# Editing a helical minibinder against a DUF4258 protein

The starting design is a 76-residue minibinder that rests two of its helices on the target, a DUF4258 domain-containing protein from the TACK group of archaea.

Target sequence: MLKYTKHGKRRAVERGISEDMILEAILEPTYAYYDLSTGATVVFKKLDEKHLLVVYSREEDEVKVITTFITSVAQELIDRKLKSSVWVRVK

Starting binder sequence: MKVEEAEKLQDDLFEEVESMPDIDLDKAEKEIKAFFEGVIKELAKDHPEEEVDPMGDFLMNQIDLFFSKLRKERAQ

Structure prediction before any mutation:
Amino acid sequence: MLKYTKHGKRRAVERGISEDMILEAILEPTYAYYDLSTGATVVFKKLDEKHLLVVYSREEDEVKVITTFITSVAQELIDRKLKSSVWVRVK
Amino acid sequence: MKVEEAEKLQDDLFEEVESMPDIDLDKAEKEIKAFFEGVIKELAKDHPEEEVDPMGDFLMNQIDLFFSKLRKERAQ
């Protein structure tokens, strides 16, 4: 069961990111990290030369999608957040 | 402004807020959001909109998530 923030739902629709794409990224991510400052999980799913990024949190028995977008600079973001120790690798 | 600089500013501000157990969290969140609206405008000066738009979302959502987590931690 996926819940969305109001903003996160709107941005997913605007960006053409379907619930199926989000669910696949959450269930079978290419990379997954835990963000120590926010408590959220950040997952990446490879899409050819880019990655789908999904930020979500777990609330009780539900997953709440906070934001999602496609990026071509996933490794740069990952490298910076790991170097700063803000992210911890989950997968 | 560089994206790395914006990220560092945010990380530093989060660390500062975490060090202040008696700070008014509602006020701090409002002020940090306003500050980052300005940061995003500065990023837009040096970067194309297709790059700034998702990064701006990411930065603003990080603020929401940070304060939500901190409120839970400080709740009795």
């Amino acid at each position: 069961m996926l819940k969305y923030t109001k903003h996160g739902k709107r941005r997913a629709v605007e960006r053409g990111i379907s619930e199926d794409m989000i669910l696949e990224a959450i269930l079978e991510p290419t990379y997954a990290y835990y963000d120590l400052s926010t408590g959220a999980t950040v997952v990446f799913k490879k899409l050819d030369e880019k990655h789908l990024l999904v930020v979500y949190s777990r609330e009780e028995d539900e997953v709440k999608v906070i934001t999602t977008f496609i990026t071509s600079v996933a490794q740069e973001l990952i490298d910076r957040k790991l170097k700063s120790s803000v992210w911890v690798r989950v997968k | 402004m560089k994206v790395e600089e914006a990220e560092k500013l945010q990380d530093d501000l989060f660390e500062e807020v975490e060090s202040m157990p008696d700070i008014d969290l509602d006020k701090a969140e409002k002020e940090i959001k306003a500050f980052f609206e300005g940061v995003i405008k500065e990023l837009a000066k040096d970067h194309p909109e297709e790059e700034v738009d998702p990064m701006g979302d990411f930065l603003m959502n990080q603020i929401d998530l940070f304060f939500s987590k901190l409120r839970k931690e400080r709740a009795q």

The binder's third helix runs across the target's strands. At one end, its Asp53 and Asp57 form salt bridges with target Arg11 and Arg15. Next, its Phe58 sits among hydrophobic side chains, and farther along, its Leu65, Phe66 and Lys69 meet the target loop around Thr38. The binder's first helix lies beside target Arg80 and Lys81.

All structures and effects on binding described here are computed predictions, and none is measured. Each variant is made from the running best and compared with it, beginning with the starting design.

## What comes of aspartate 11 to glycine, leucine 65 to histidine and phenylalanine 66 to tyrosine?

Together, these edits are predicted to be very harmful. Beforehand, binder Asp11 forms a salt bridge with target Lys81, Leu65 rests on target Thr38 and Ile66, and Phe66 touches target Ser37. The variant cannot be placed reliably, so its contacts are unknown. Glycine may loosen the first helix, and histidine may be too polar to replace leucine, but neither can be singled out.

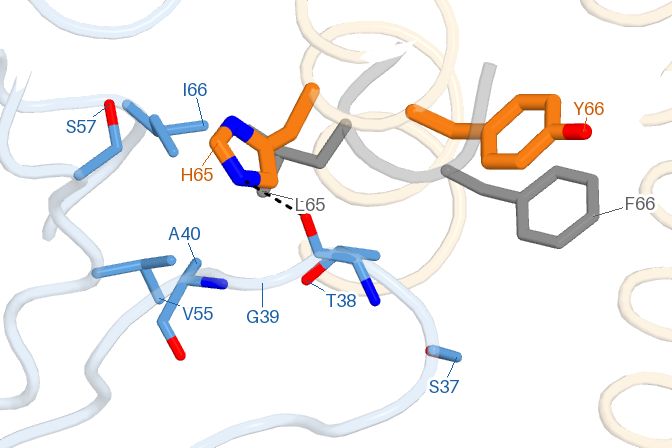
Leucine 65 to histidine and phenylalanine 66 to tyrosine near target Ser37, Thr38 and Ile66, with old side chains gray, new ones orange and target residues blue. The close-ups each come from a single predicted structure, whose polar contacts are dashed; a bond that most other predictions lack is treated as absent in the text.

## How does phenylalanine 58 to leucine fare?

This edit is expected to reduce affinity sharply. Binder Phe58 nestles among target Val55, Phe69, Leu77 and Trp87, whereas the leucine variant has no dependable modelled position on the target. Leucine is hydrophobic too, which suggests that this patch needs the size and flat face of an aromatic ring.

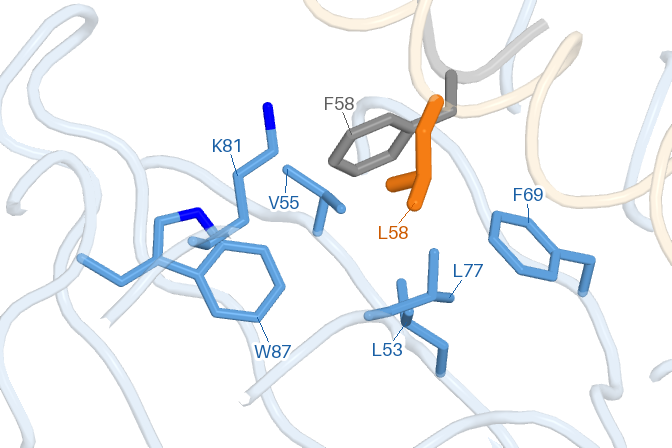
Phenylalanine 58 to leucine among target Val55, Phe69, Leu77 and Trp87.

## What does glutamate 7 to tyrosine do?

It is predicted to be helpful, and the variant becomes the running best. On the binder's first helix, Glu7 forms a salt bridge with target Arg80. Tyrosine gives up the charge but still lies against that arginine and also reaches target Leu77, while binder Asp11 gains a hydrogen bond to target Ser84. The added nonpolar contact may outweigh the lost charge pair.

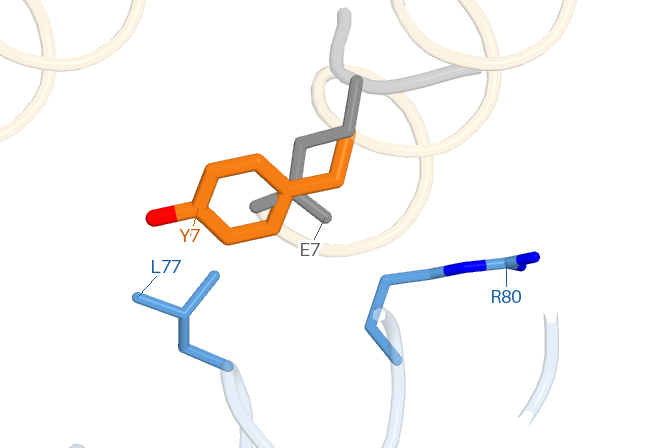
Glutamate 7 to tyrosine beside target Leu77 and Arg80.

## What follows from proline 54 to asparagine?

The edit is expected to enhance affinity and is carried forward. Binder Pro54, early in the third helix, leans on target Phe69. Asparagine keeps that contact and adds a hydrogen bond to the backbone of target Ile70. Proline's side chain cannot make such a bond, which plausibly explains the gain.

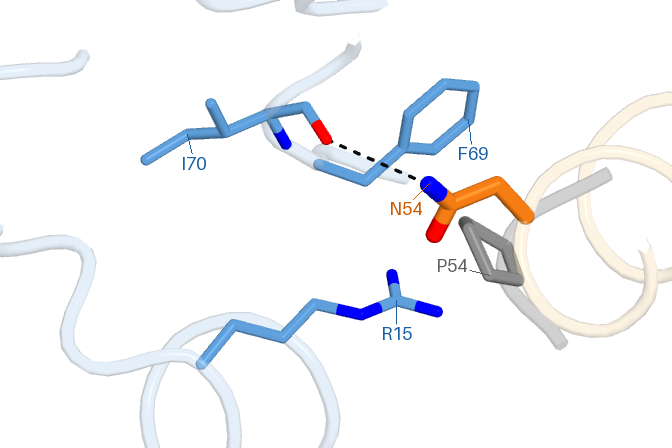
Proline 54 to asparagine near target Arg15, Phe69 and Ile70.

## How do lysine 8 to tryptophan, aspartate 11 to glutamine and glutamine 62 to arginine combine?

The combination is predicted to be very harmful. In the running best, Lys8 grazes target Arg80, Asp11 bonds with target Lys81 and Ser84, and Gln62 hydrogen-bonds to target Asp35. No trustworthy arrangement emerges for the variant. Removing an acid and adding an arginine near target Lys81 could be costly, though the bulky tryptophan might also contribute.

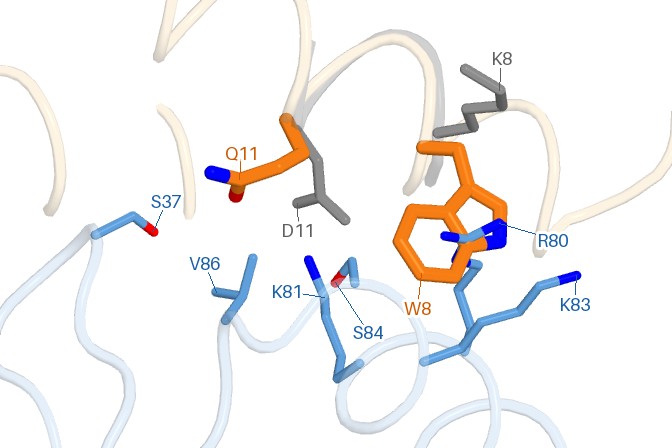
Aspartate 11 to glutamine and lysine 8 to tryptophan, overlaid on the earlier design's pose, near target Arg80, Lys81 and Ser84.

## What is the effect of glutamine 62 to tyrosine?

Affinity is expected to fall steeply. Like the binder's glutamine, tyrosine hydrogen-bonds to target Asp35, and it also presses against that residue and target Thr38 and Val55. These added contacts do not explain the loss, although the rigid ring may be too bulky for the site.

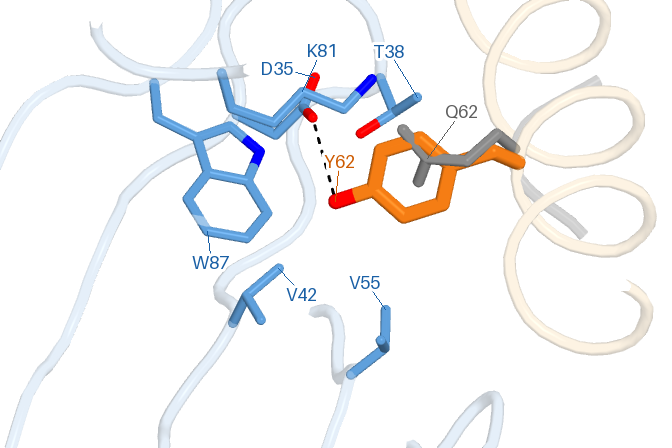
Glutamine 62 to tyrosine among target Asp35, Thr38 and Val55.

## Where does asparagine 61 to threonine lead?

This edit is predicted to be very helpful and joins the running best. Binder Asn61 touches target Ile66, while threonine reaches both Ile66 and Thr67 on that strand. Nearby, binder Asp57 gains packing against target Arg11 and Thr67, and binder Lys72 forms a salt bridge with target Glu59. A compact, branched side chain may let the helix settle more snugly on the strand.

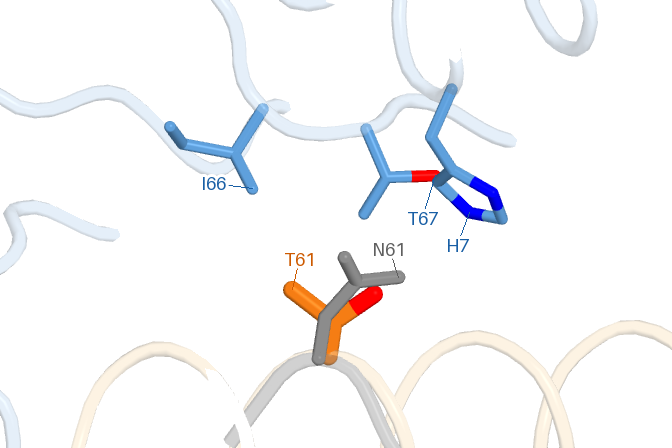
Asparagine 61 to threonine beside target His7, Ile66 and Thr67.

## What about glutamine 62 to leucine?

Leucine is expected to reduce affinity, so glutamine stays. The new side chain still touches target Thr38 but cannot hydrogen-bond to target Asp35, and binder Phe58 loses contact with target Lys81. A site bordered by a charged aspartate probably suits a polar residue better.

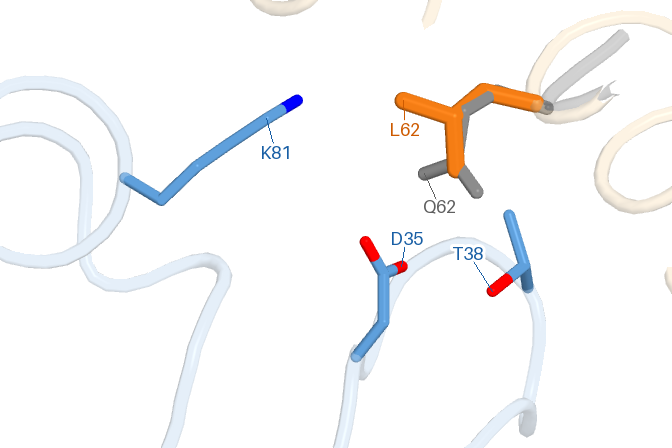
Glutamine 62 to leucine near target Asp35, Thr38 and Lys81.

## How does valine 3 to tyrosine compare?

It is predicted to be harmless, but brings no gain and is not kept. Binder Val3 rests against target Glu76, whereas tyrosine only brushes that residue and target Val73. Other contacts shift both ways: binder Glu4, for example, trades a salt bridge with target Lys83 for a backbone hydrogen bond to target Glu76. These changes may cancel out.

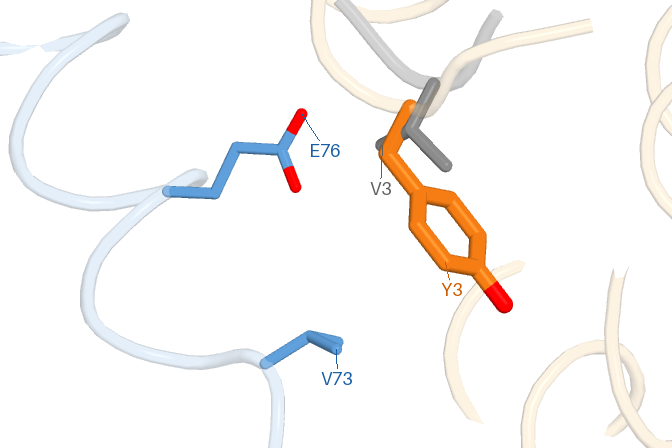
Valine 3 to tyrosine beside target Val73 and Glu76.

## What happens with threonine 61 to glutamate?

The edit is predicted to be strongly harmful. Glutamate keeps threonine's contact with target Ile66 but loses the one with target Thr67. Binder Asp57 also loses its hydrogen bond to that threonine and its packing on target Arg11. A long, charged side chain seems to fit poorly against this strand and to unsettle its neighbor one turn away.

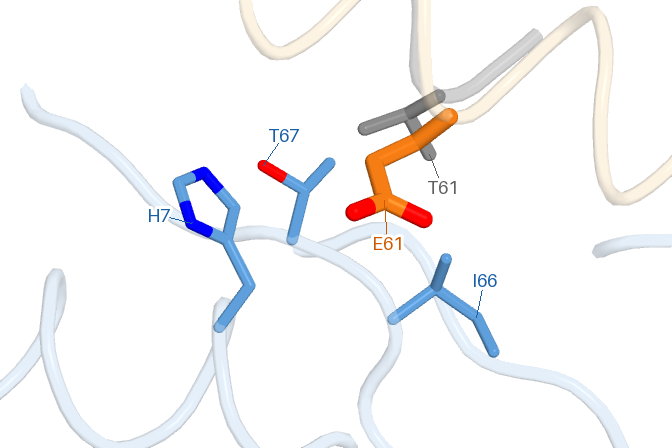
Threonine 61 to glutamate near target His7, Ile66 and Thr67.

## How does aspartate 57 to glutamate turn out?

It is expected to reduce affinity greatly, despite keeping the charge. Binder Asp57 hydrogen-bonds to target His7 and Thr67 and forms salt bridges with target Arg11 and Arg15. Glutamate retains most of this and touches more of the target, but the Arg15 bridge disappears, as does binder Thr61's contact with target Ile66. One extra methylene probably puts the carboxylate out of position for pairing with both arginines.

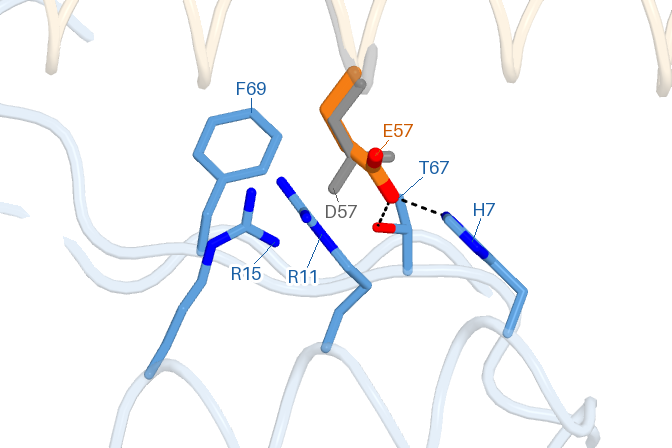
Aspartate 57 to glutamate among target His7, Arg11, Arg15 and Thr67.

## What do tyrosine 7 to valine, histidine 47 to tyrosine and glutamine 62 to asparagine do together?

They are predicted to be helpful, and all three enter the running best. Binder Val7 stays against target Arg80 and exchanges target Leu77 for Lys81. In a binder loop, Tyr47 skims target Val73 and Glu76, where histidine has no consistent contact. Binder Asn62 remains on target Thr38 but lacks glutamine's hydrogen bond to target Asp35, so that bond appears dispensable here.

Elsewhere, binder Glu51 gains a hydrogen bond to target Thr71 and no longer sits close to the like charge of target Glu76. That may help, but the gain cannot be assigned to any one edit.

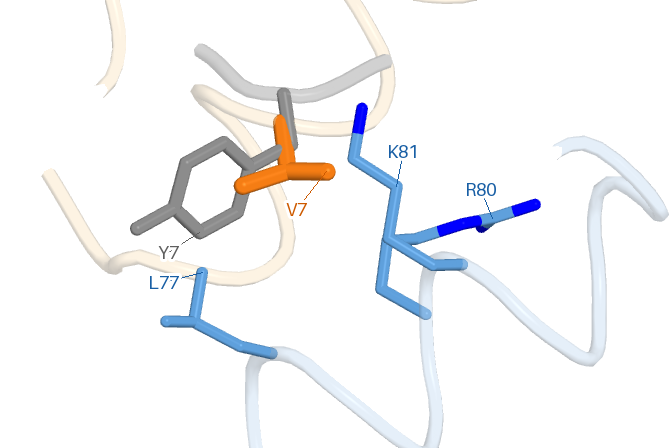
Tyrosine 7 to valine beside target Leu77, Arg80 and Lys81.

## What does glutamate 4 to tyrosine bring?

Predicted affinity is about unchanged, and the running best stands. Binder Glu4 lies against target Arg80. Tyrosine does too, adding packing and a backbone hydrogen bond with target Glu76. Extra contact at this end of the first helix apparently counts for little.

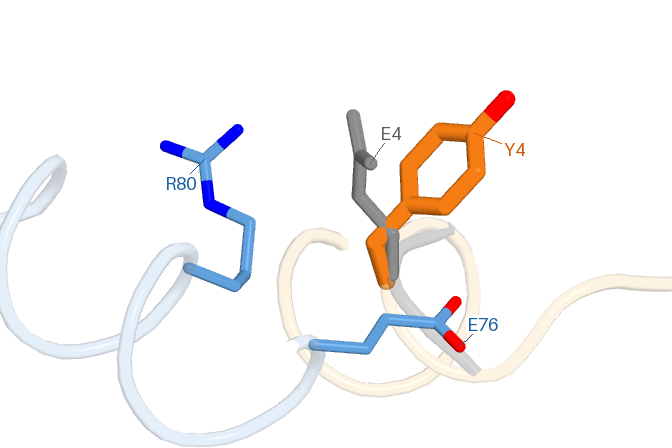
Glutamate 4 to tyrosine near target Glu76 and Arg80.

## And glutamate 4 to aspartate?

This edit is predicted to be harmless, with no advantage to carry forward. The shorter acid turns glutamate's packing against target Arg80 into a salt bridge, and it meets target Glu76 through packing and a backbone hydrogen bond. With two acids and an aromatic faring alike, binder position 4 looks permissive.

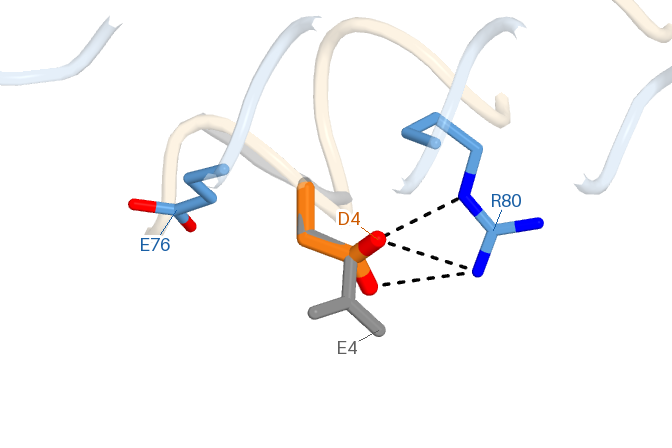
Glutamate 4 to aspartate beside target Glu76 and Arg80.

## How does phenylalanine 66 to leucine play out?

Affinity is expected to stay much the same, and phenylalanine is retained. Binder Phe66 rests on target Ser37, while leucine makes only glancing contact with target Ser37 and Thr38. Binder Lys69 swaps its packing for hydrogen bonds to the backbone of target Leu36 and Ser37. Either the ring contributes little against this polar loop, or the new bonds compensate.

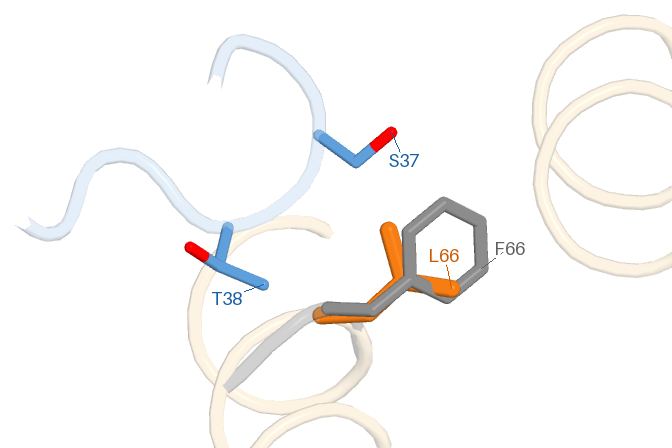
Phenylalanine 66 to leucine near target Ser37 and Thr38.

## What comes of valine 3 to methionine?

Methionine is predicted to be harmless but no better, so valine stays. It keeps valine's contacts with target Glu76 and Leu77 and extends to target Val73, which binder Met55 now touches too. As with tyrosine, a larger side chain seems to offer nothing so close to the binder's N-terminus.

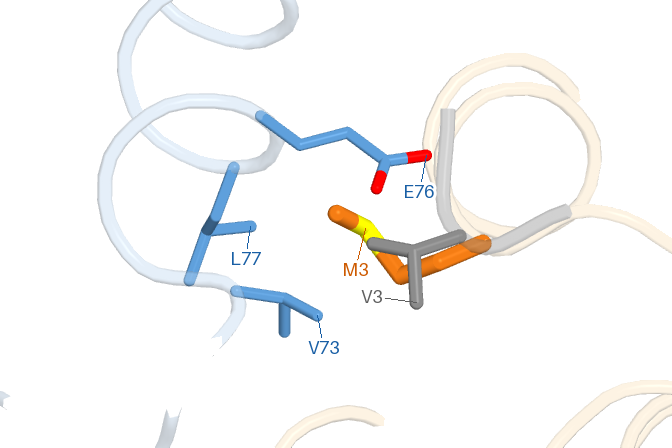
Valine 3 to methionine beside target Val73, Glu76 and Leu77.

## How do aspartate 11 to tyrosine, tyrosine 47 to leucine and asparagine 62 to leucine fare?

This set is expected to reduce affinity. Binder Tyr11 hydrogen-bonds to target Asp35 and Trp87 but gives up aspartate's bonds with target Lys81 and Ser84. Binder Leu47 hardly reaches target Val73, and Leu62 touches target Thr38 as asparagine does. The lost salt bridge is one plausible cause. Leucine at 62 is another, since it is also predicted to be harmful on its own in place of glutamine.

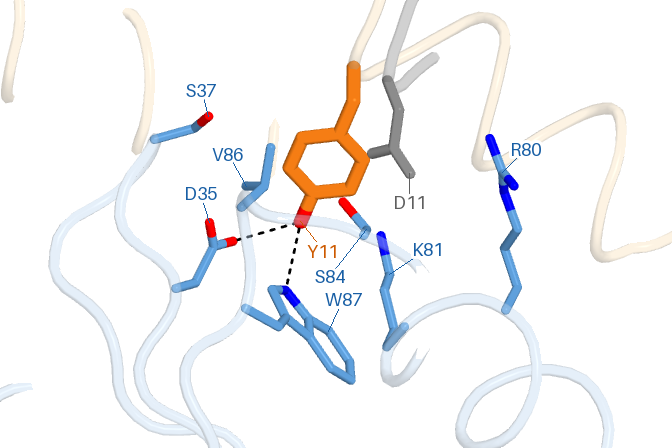
Aspartate 11 to tyrosine among target Asp35, Lys81, Ser84 and Trp87.

## What results from aspartate 57 to serine, asparagine 62 to glutamine and lysine 69 to tyrosine?

The trio is predicted to be very harmful. Binder Ser57 keeps a hydrogen bond to target His7 but loses aspartate's links to target Arg11, Arg15 and Thr67. Binder Gln62 regains its bond to target Asp35, and Tyr69 adds target Ser37 to lysine's contacts. Meanwhile, binder Phe58 parts from target Lys81 and Trp87. The missing salt bridges are the likeliest cause, though the serine is never tested alone.

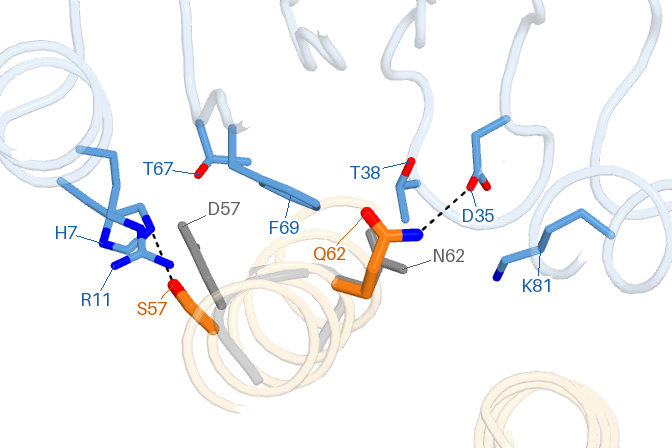
Aspartate 57 to serine and asparagine 62 to glutamine near target His7, Arg11, Asp35 and Thr67.

## The overall best design

The best design comes from the variant combining tyrosine 7 to valine, histidine 47 to tyrosine and glutamine 62 to asparagine. It also inherits Asn54 and Thr61, and its predicted affinity is far better than the starting design's.

Final binder sequence: MKVEEAVKLQDDLFEEVESMPDIDLDKAEKEIKAFFEGVIKELAKDYPEEEVDNMGDFLMTNIDLFFSKLRKERAQ

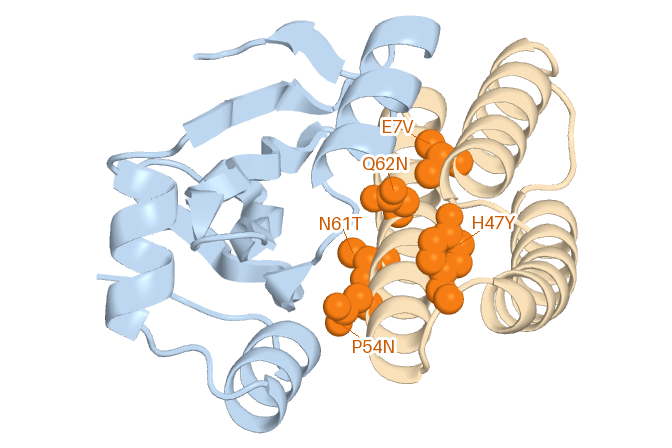
The whole final complex, with the target pale blue, the binder pale orange and side chains that differ from the start as orange spheres.

## What this target wants from a binder

The predictions favor an interface carried by the binder's third helix. Position 58 calls for an aromatic ring against target Val55, Phe69, Leu77 and Trp87. Position 57 calls for aspartate, which pairs with both target Arg11 and Arg15. Around these, the favored residues are a compact threonine at 61, an asparagine at 54 that can bond to the target's backbone, and a modest polar amide at 62.

On the binder's first helix, the better designs have an uncharged side chain at 7 packing against target Arg80. They also keep Asp11 paired with target Lys81, although that aspartate is only ever replaced alongside other edits. Binder positions 3, 4 and 66 tolerate the replacements tried.

The predictions argue against shrinking binder Phe58 to leucine, lengthening Asp57 or probably removing its charge, placing glutamate at 61, and putting tyrosine or leucine at 62. At these central positions, they favor side chains of closely matched size and polarity over ones that simply touch more of the target.